# Shaping a minibinder against ribosomal protein bS6

The starting design is an 88-residue helical minibinder that lays its first helix across the strands and a neighbouring loop of bS6, a small ribosomal subunit protein from Bacillota.

Target sequence: MRPYELMYIVRPDIEEEKLTQVIEKFSNLIVKEGGEVTKTDKWGKRKLAYVINDKWSEGFYTLVHFNGQPEVVNELDRVMKLTEDVVRHMITRIEE

Starting binder: NLKVEDLSEEEKEKLLEYIDTYFQVLNVMMEKGPVPPKKFERSLTYLSLMKKFLKFAEEVAKEVKDPEIKKKAEKIIEGGKKLIKENQ

The predicted pose of the binder on its target:
């Protein structure tokens, strides 16, 4: 298992309950695929570096630290690409 | 590094989308948010990474032929320059 960091951005006009469901969806997916979530941190709504999709200037940032095999990362990346509420995501390996 | 001119237009677009995402993530990492108050690397590591990815985006933009992908690249470059300027 290797440590990873997931950062993702959800569209700003999402309902709070639905945002919670999205966060739980990805945490559950990591566990389902044999990973372990070690930290979930909701950074809240923040300004983007610049406007994306010609309309979004803000987004909800969520940071997730998890341990997993590469297969967990691949499945997480695939599902996040299919999740319309997620406007951007990035998974990086934590280096120590 | 591999030559950008050897990439397909689709590969160039995917590279630009990766750089775009990276700028949005680094933007928050540079700010003193609730979770990454990581002062130690903001001035050296994150700014250095932003400049590296801006250079990559500029190299890609020079080689892109598809006008819609080139327009996307120009927006990403403009955003990256603004981000770097605000954090120097």
């Amino acid at each position: 298992m290797r440590p990873y960091e997931l950062m993702y951005i959800v569209r700003p006009d999402i309902e709070e309950e639905k945002l919670t469901q999205v966060i739980e969806k990805f945490s559950n997916l990591i566990v389902k695929e044999g990973g372990e979530v070690t930290k979930t941190d909701k950074w809240g709504k923040r300004k983007l570096a610049y406007v994306i999709n010609d309309k979004w200037s803000e987004g909800f940032y969520t940071l997730v630290h998890f341990n997993g095999q590469p297969e967990v990362v691949n499945e997480l990346d695939r599902v996040m690409k299919l999740t319309e509420d997620v406007v951007r995501h990035m998974i990086t390996r934590i280096e120590e | 590094n591999l030559k950008v001119e050897d990439l397909s237009e689709e590969e160039k677009e995917k590279l630009l989308e990766y750089i775009d995402t990276y700028f949005q993530v680094l933007n928050v990492m540079m700010e003193k948010g609730p979770v990454p108050p990581k002062k130690f690397e903001r001035s050296l590591t994150y700014l250095s990474l932003m400049k590296k990815f801006l250079k990559f985006a500029e190299e890609v933009a020079k080689e892109v032929k598809d006008p819609e992908i080139k327009k996307k690249a120009e927006k990403i470059i403009e955003g990256g320059k603004k981000l770097i300027k605000e954090n120097q």

Along helix 1, binder Tyr18, Thr21, Tyr22 and Val25 gather around target Met90, while Val28 and Met29 meet target Trp43. Binder Asp20 and Gln24 hydrogen-bond to the target loop carrying Ala49 and Tyr50, and Asp20 also pairs with target Arg88. From helix 3, Lys75 reaches target Asp54 and Leu83 touches target Ala49.

All structures and binding effects here are computed, not measured, and may be mistaken. Each variant is built on the baseline, the best design so far, and compared with it. Residues belong to the binder unless marked as the target's.

## 1. Tyr22 to Leu

Tyr22, in helix 1, rests against target Met90. Replacing it with leucine gives a large predicted gain and a new baseline.

Leu22 keeps that contact, and its smaller aliphatic side chain may let the helix settle better. Elsewhere, Glu31 gains a salt bridge to target Arg46, while some contacts with target Tyr50 disappear.

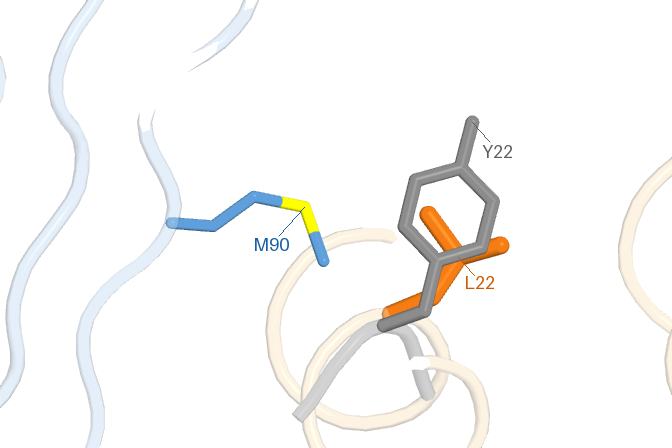
Tyr22 to Leu beside target Met90, with the old side chain gray, the new one orange and target residues blue. Here and below, any dashes link polar atoms that lie close in one sampled model; some don't hold up in repeat predictions, and the text doesn't count them.

## 2. Lys39 to Arg

Lys39 sits in a loop and has no lasting contact with the target. The predicted effect is neutral, so the baseline stays. Arginine keeps the charge and likewise finds no steady partner.

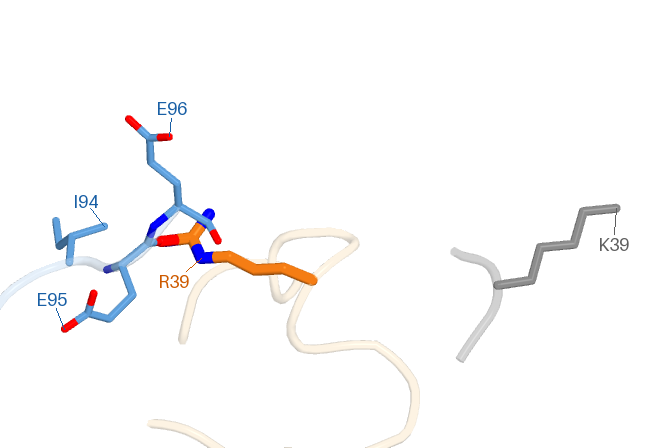
Lys39 to Arg near target Ile94, Glu95 and Glu96, with the old binder laid onto the new pose.

## 3. Val28 to Tyr

Val28, in helix 1, nestles among target Trp43, Arg46 and Tyr61. The variant is far inferior by the score and is dropped. It cannot be placed reliably on the target, probably because the ring needs more room than this site offers.

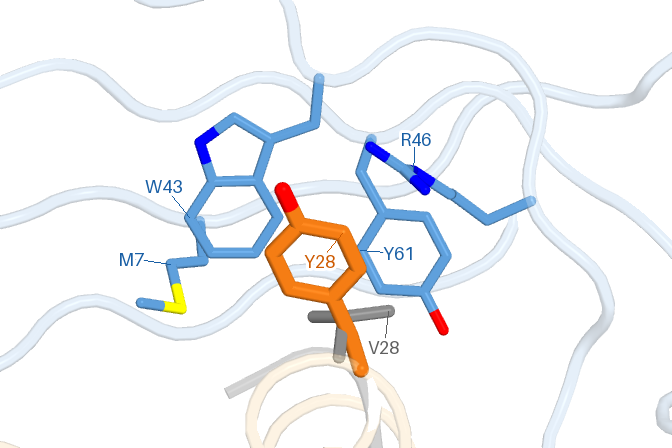
Val28 to Tyr among target Met7, Trp43, Arg46 and Tyr61.

## 4. Asn27 to Ile, Met30 to Ala, Gly79 to Lys, Lys82 to Glu

In helix 1, Asn27 hydrogen-bonds to the backbone of target Lys47 and touches target Ala49. Gly79, in helix 3, grazes target Tyr50, while Met30 and Lys82 have no steady partners. The result is a large predicted loss, and no edit is kept.

The binding pose becomes uncertain. Losing the asparagine's hydrogen bond or crowding the space beside the glycine could each be responsible.

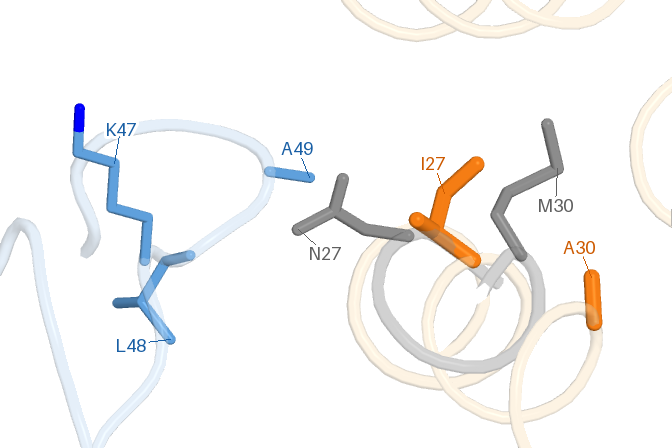
Asn27 to Ile and Met30 to Ala near target Lys47, Leu48 and Ala49.

## 5. Gln24 to His

Gln24, in helix 1, touches target Ile9, Leu48 and Ala49. It hydrogen-bonds to that alanine's backbone and, through its own backbone, to target Tyr61. Histidine is superior by the score and joins the baseline.

His24 keeps both bonds and trades target Ile9 for target Tyr50 and Ile52. A compact polar ring plausibly fills this loop better while still satisfying its backbone. Elsewhere, Lys39 now engages target Glu5 and Thr92.

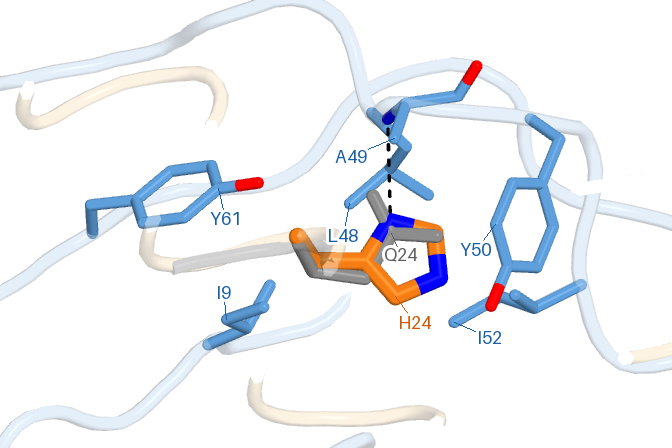
Gln24 to His among target Ile9, Leu48, Ala49, Tyr50, Ile52 and Tyr61.

## 6. Phe23 to Leu

Phe23, in helix 1, lies against target Tyr50. The predicted effect is strongly negative, and phenylalanine stays. No dependable pose emerges, suggesting that the target tyrosine needs a broad aromatic partner, which leucine cannot supply.

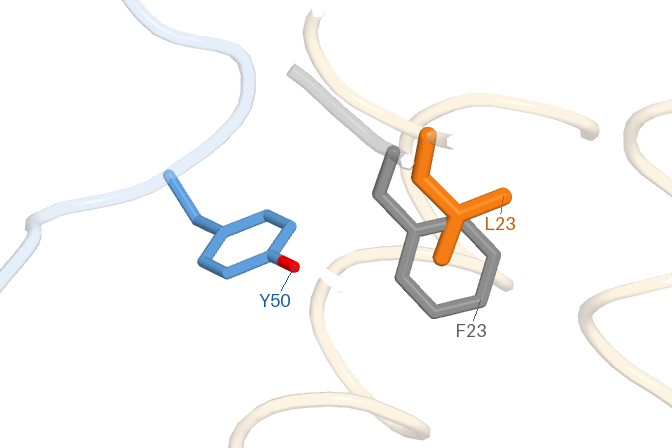
Phe23 to Leu beside target Tyr50.

## 7. Leu22 to Lys, Met29 to Arg, Glu31 to Trp, Leu83 to Tyr

In helix 1, Leu22 touches target Met90, Met29 brushes target Glu5 and Trp43, and Glu31 pairs with target Arg46. Leu83, in helix 3, meets target Ala49. Together the edits bring a predicted loss and are discarded.

Lys22 and Tyr83 retain the old partners. Arg29 forms a salt bridge with target Glu5, but Lys39 loses its own, and Trp31 has no steady contact. Placing a charge against the target methionine may contribute, though no edit is isolated.

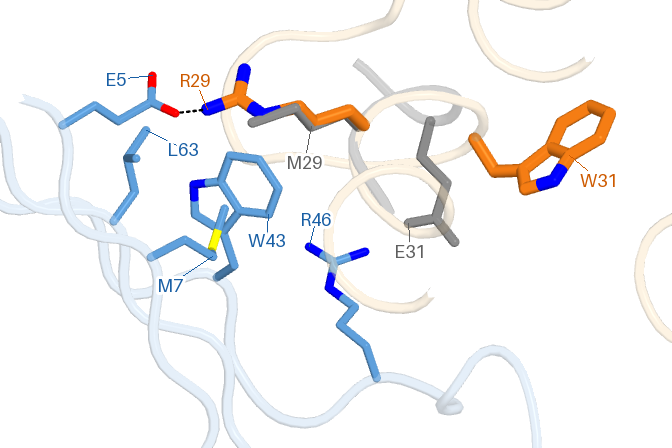
Met29 to Arg and Glu31 to Trp near target Glu5, Trp43 and Arg46.

## 8. His24 to Asn, Met29 to Ala, Lys32 to Met, Gly79 to Lys

His24 fits into the target loop, and Met29 brushes target Glu5 and Trp43. Lys32, also in helix 1, lies on that tryptophan near the like charge of target Arg46. Gly79 skims target Tyr50. By the score this variant is far inferior, so the baseline holds.

Its placement is unreliable. The shorter asparagine may give up the histidine's packing, but the other edits could matter as much.

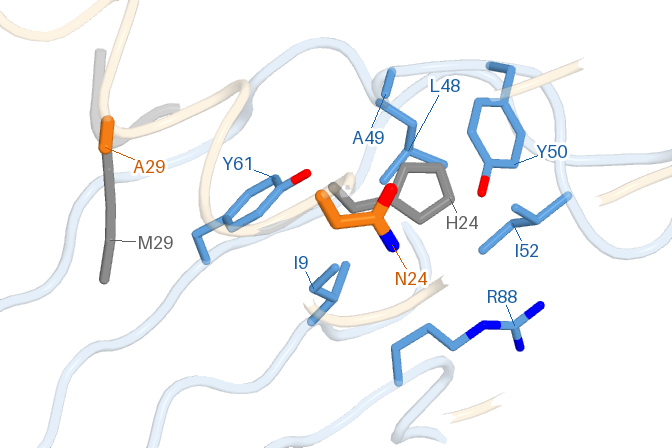
His24 to Asn and Met29 to Ala with target Leu48, Ala49 and Tyr50, the variant laid onto the earlier pose.

## 9. Thr21 to Glu

Thr21, in helix 1, sits against target Arg88 and His89. A large predicted loss follows, and threonine is retained.

Although glutamate could in principle pair with the arginine, no convincing pose results. A longer, charged side chain is probably hard to bury here.

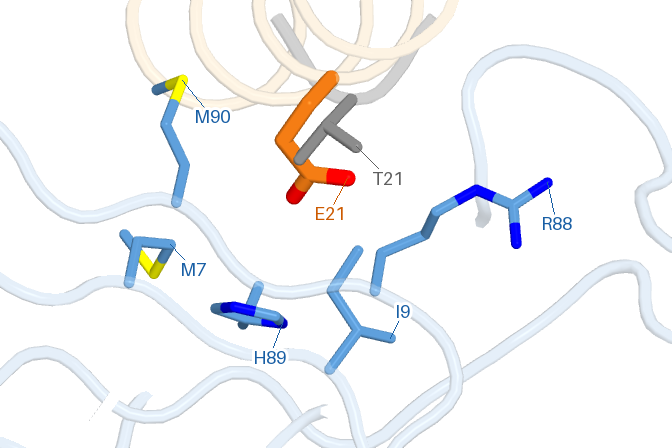
Thr21 to Glu near target Arg88, His89 and Met90, the variant laid onto the earlier pose.

## 10. Leu22 to Arg

Leu22 makes a nonpolar contact with target Met90. Arginine has a strongly negative predicted effect and is not kept. The binder lacks a well-defined position, consistent with a methionine surface that offers a charge nothing in return for shedding water.

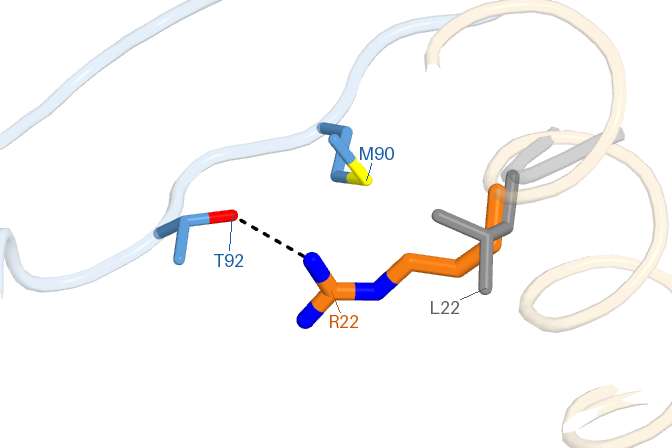
Leu22 to Arg near target Met90 and Thr92.

## 11. Thr21 to Leu, His24 to Gln, Lys32 to Met, Gly79 to Lys

Thr21 touches target Arg88 and His89, His24 the target loop, Lys32 target Trp43, and Gly79, faintly, target Tyr50. The combination is far inferior by the score and is set aside.

No trustworthy pose appears. Glutamine at 24 supported one earlier, so it is unlikely to be the whole cause. Gly79 to Lys is shared with variants 4 and 8, which makes it suspect without isolating it.

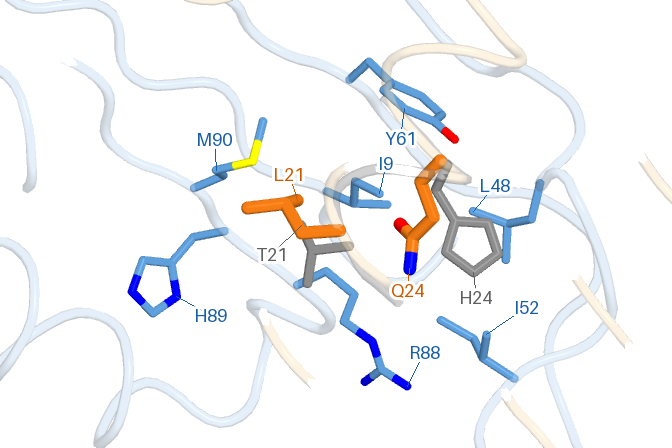
His24 to Gln and Thr21 to Leu near target Leu48, Arg88 and His89, the variant laid onto the earlier pose.

## 12. Val28 to Trp

Val28 occupies the space between target Trp43, Arg46 and Tyr61. The predicted loss is large, and valine remains.

Trp28 reaches target Met7, Trp43, Tyr61 and Leu63 but leaves target Arg46. As with tyrosine, bulk probably strains the fit, even though it brings new contacts.

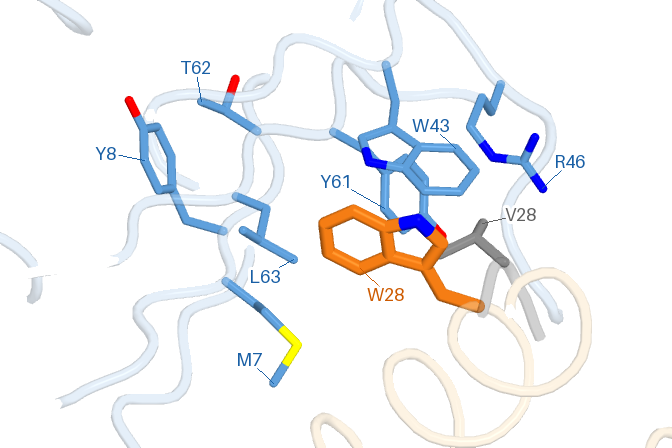
Val28 to Trp among target Met7, Trp43, Arg46, Tyr61 and Leu63.

## 13. Glu31 to Arg, Pro34 to Glu, Lys39 to Arg, Thr45 to Ser

Glu31 pairs with target Arg46, and Lys39 engages target Glu5 and Thr92. Loop residues Pro34 and Thr45 make no lasting contact. The predicted effect is positive, and all four edits enter the baseline.

Arg39 keeps the salt bridge to target Glu5 and rests on target Thr92, while Glu34 grazes target Trp43. Arg31 and Ser45 have no steady partners, and Lys32 now leans on target Arg46. These contacts do not clearly explain the gain: a salt bridge is lost, and Arg39 alone was neutral on an earlier baseline.

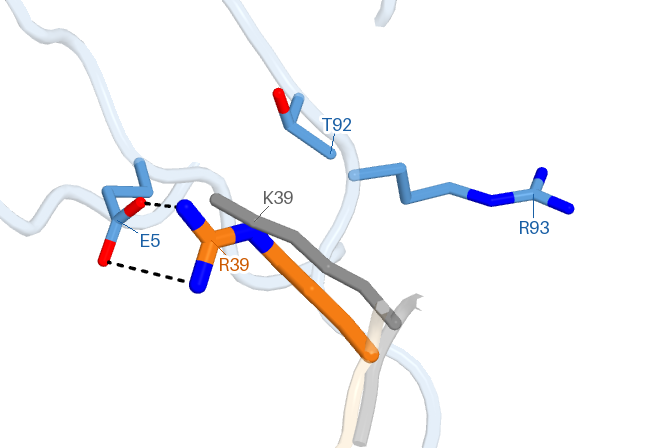
Lys39 to Arg near target Glu5, Thr92 and Arg93.

## 14. His24 to Phe

His24 contacts target Leu48, Ala49, Tyr50 and Ile52, hydrogen-bonding to the alanine's backbone. Phenylalanine brings a large predicted loss and is rejected.

The pose is unresolved. Unlike glutamine and histidine, this side chain cannot donate a hydrogen bond, which may be decisive.

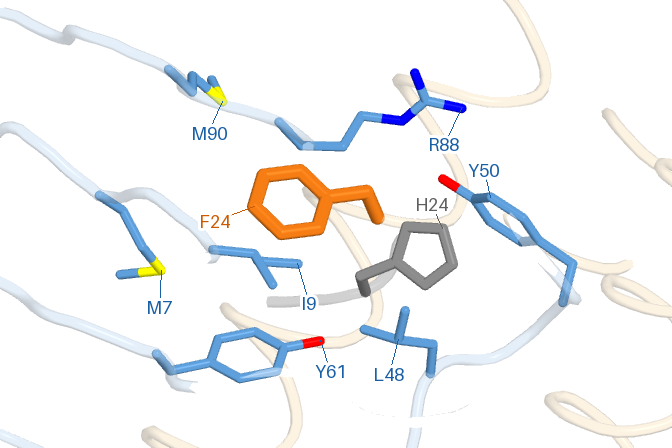
His24 to Phe among target Ile9, Leu48, Tyr50 and Tyr61.

## 15. Leu22 to Val

Leu22 presses against target Met90. Valine proves far inferior by the score, leaving the baseline unchanged.

Val22 scarcely reaches the methionine, and Asp20 loses its backbone hydrogen bond to target Tyr50. Valine is probably too short, and its branching also suits helices less well.

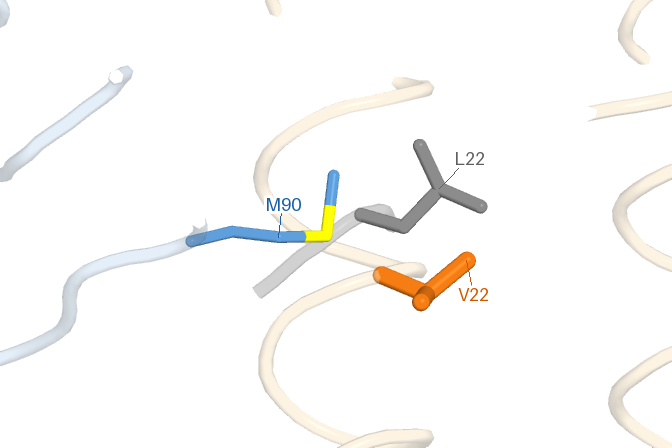
Leu22 to Val beside target Met90.

## 16. Lys32 to Trp

Lys32 lies along target Trp43 and Arg46, despite sharing the arginine's charge. The predicted effect is strongly negative, so lysine stays. No reliable pose is found, perhaps because a rigid double ring cannot fit where a flexible chain does.

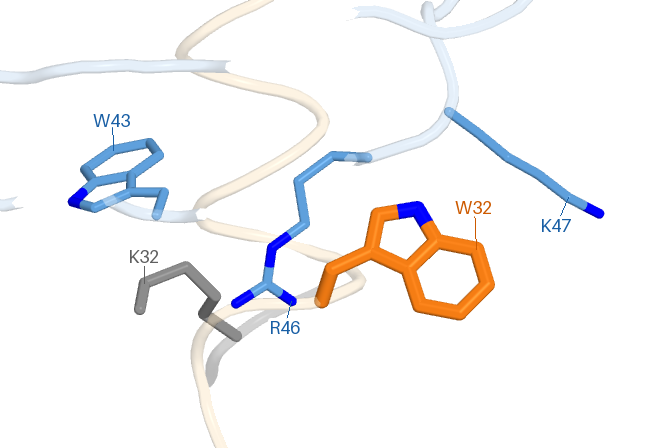
Lys32 to Trp near target Trp43, Arg46 and Lys47, the variant laid onto the earlier pose.

## The final design

Variant 13 is the overall best, far superior to the start by the score, with a confidently predicted interface. It carries Leu22, His24, Arg31, Glu34, Arg39 and Ser45.

Final binder: NLKVEDLSEEEKEKLLEYIDTLFHVLNVMMRKGEVPPKRFERSLSYLSLMKKFLKFAEEVAKEVKDPEIKKKAEKIIEGGKKLIKENQ

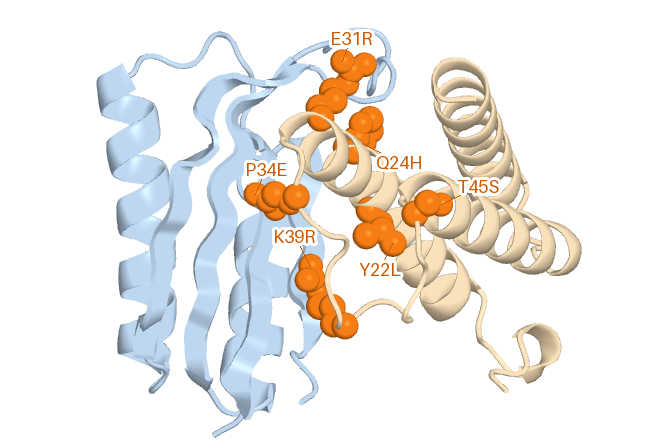
The final complex, with the target pale blue, the binder pale orange and side chains that differ from the start as orange spheres.

## What this target wants from a binder

The predictions favor a closely fitted helix 1. It presents leucine at 22 to target Met90, an aromatic ring at 23 to target Tyr50, and a hydrogen-bonding histidine at 24 to the target loop. Small side chains suit positions 21 and 28, and a flexible lysine suits 32. Around this core, the modelled complex pairs Asp20, Arg39 and Lys75 with target Arg88, Glu5 and Asp54, respectively.

The predictions disfavor glutamate at 21, a charged, shorter or bulkier residue at 22, leucine at 23, a nonpolar ring at 24, and large aromatics at 28 or 32. Lysine at 79 also looks risky, although that evidence comes only from combined edits.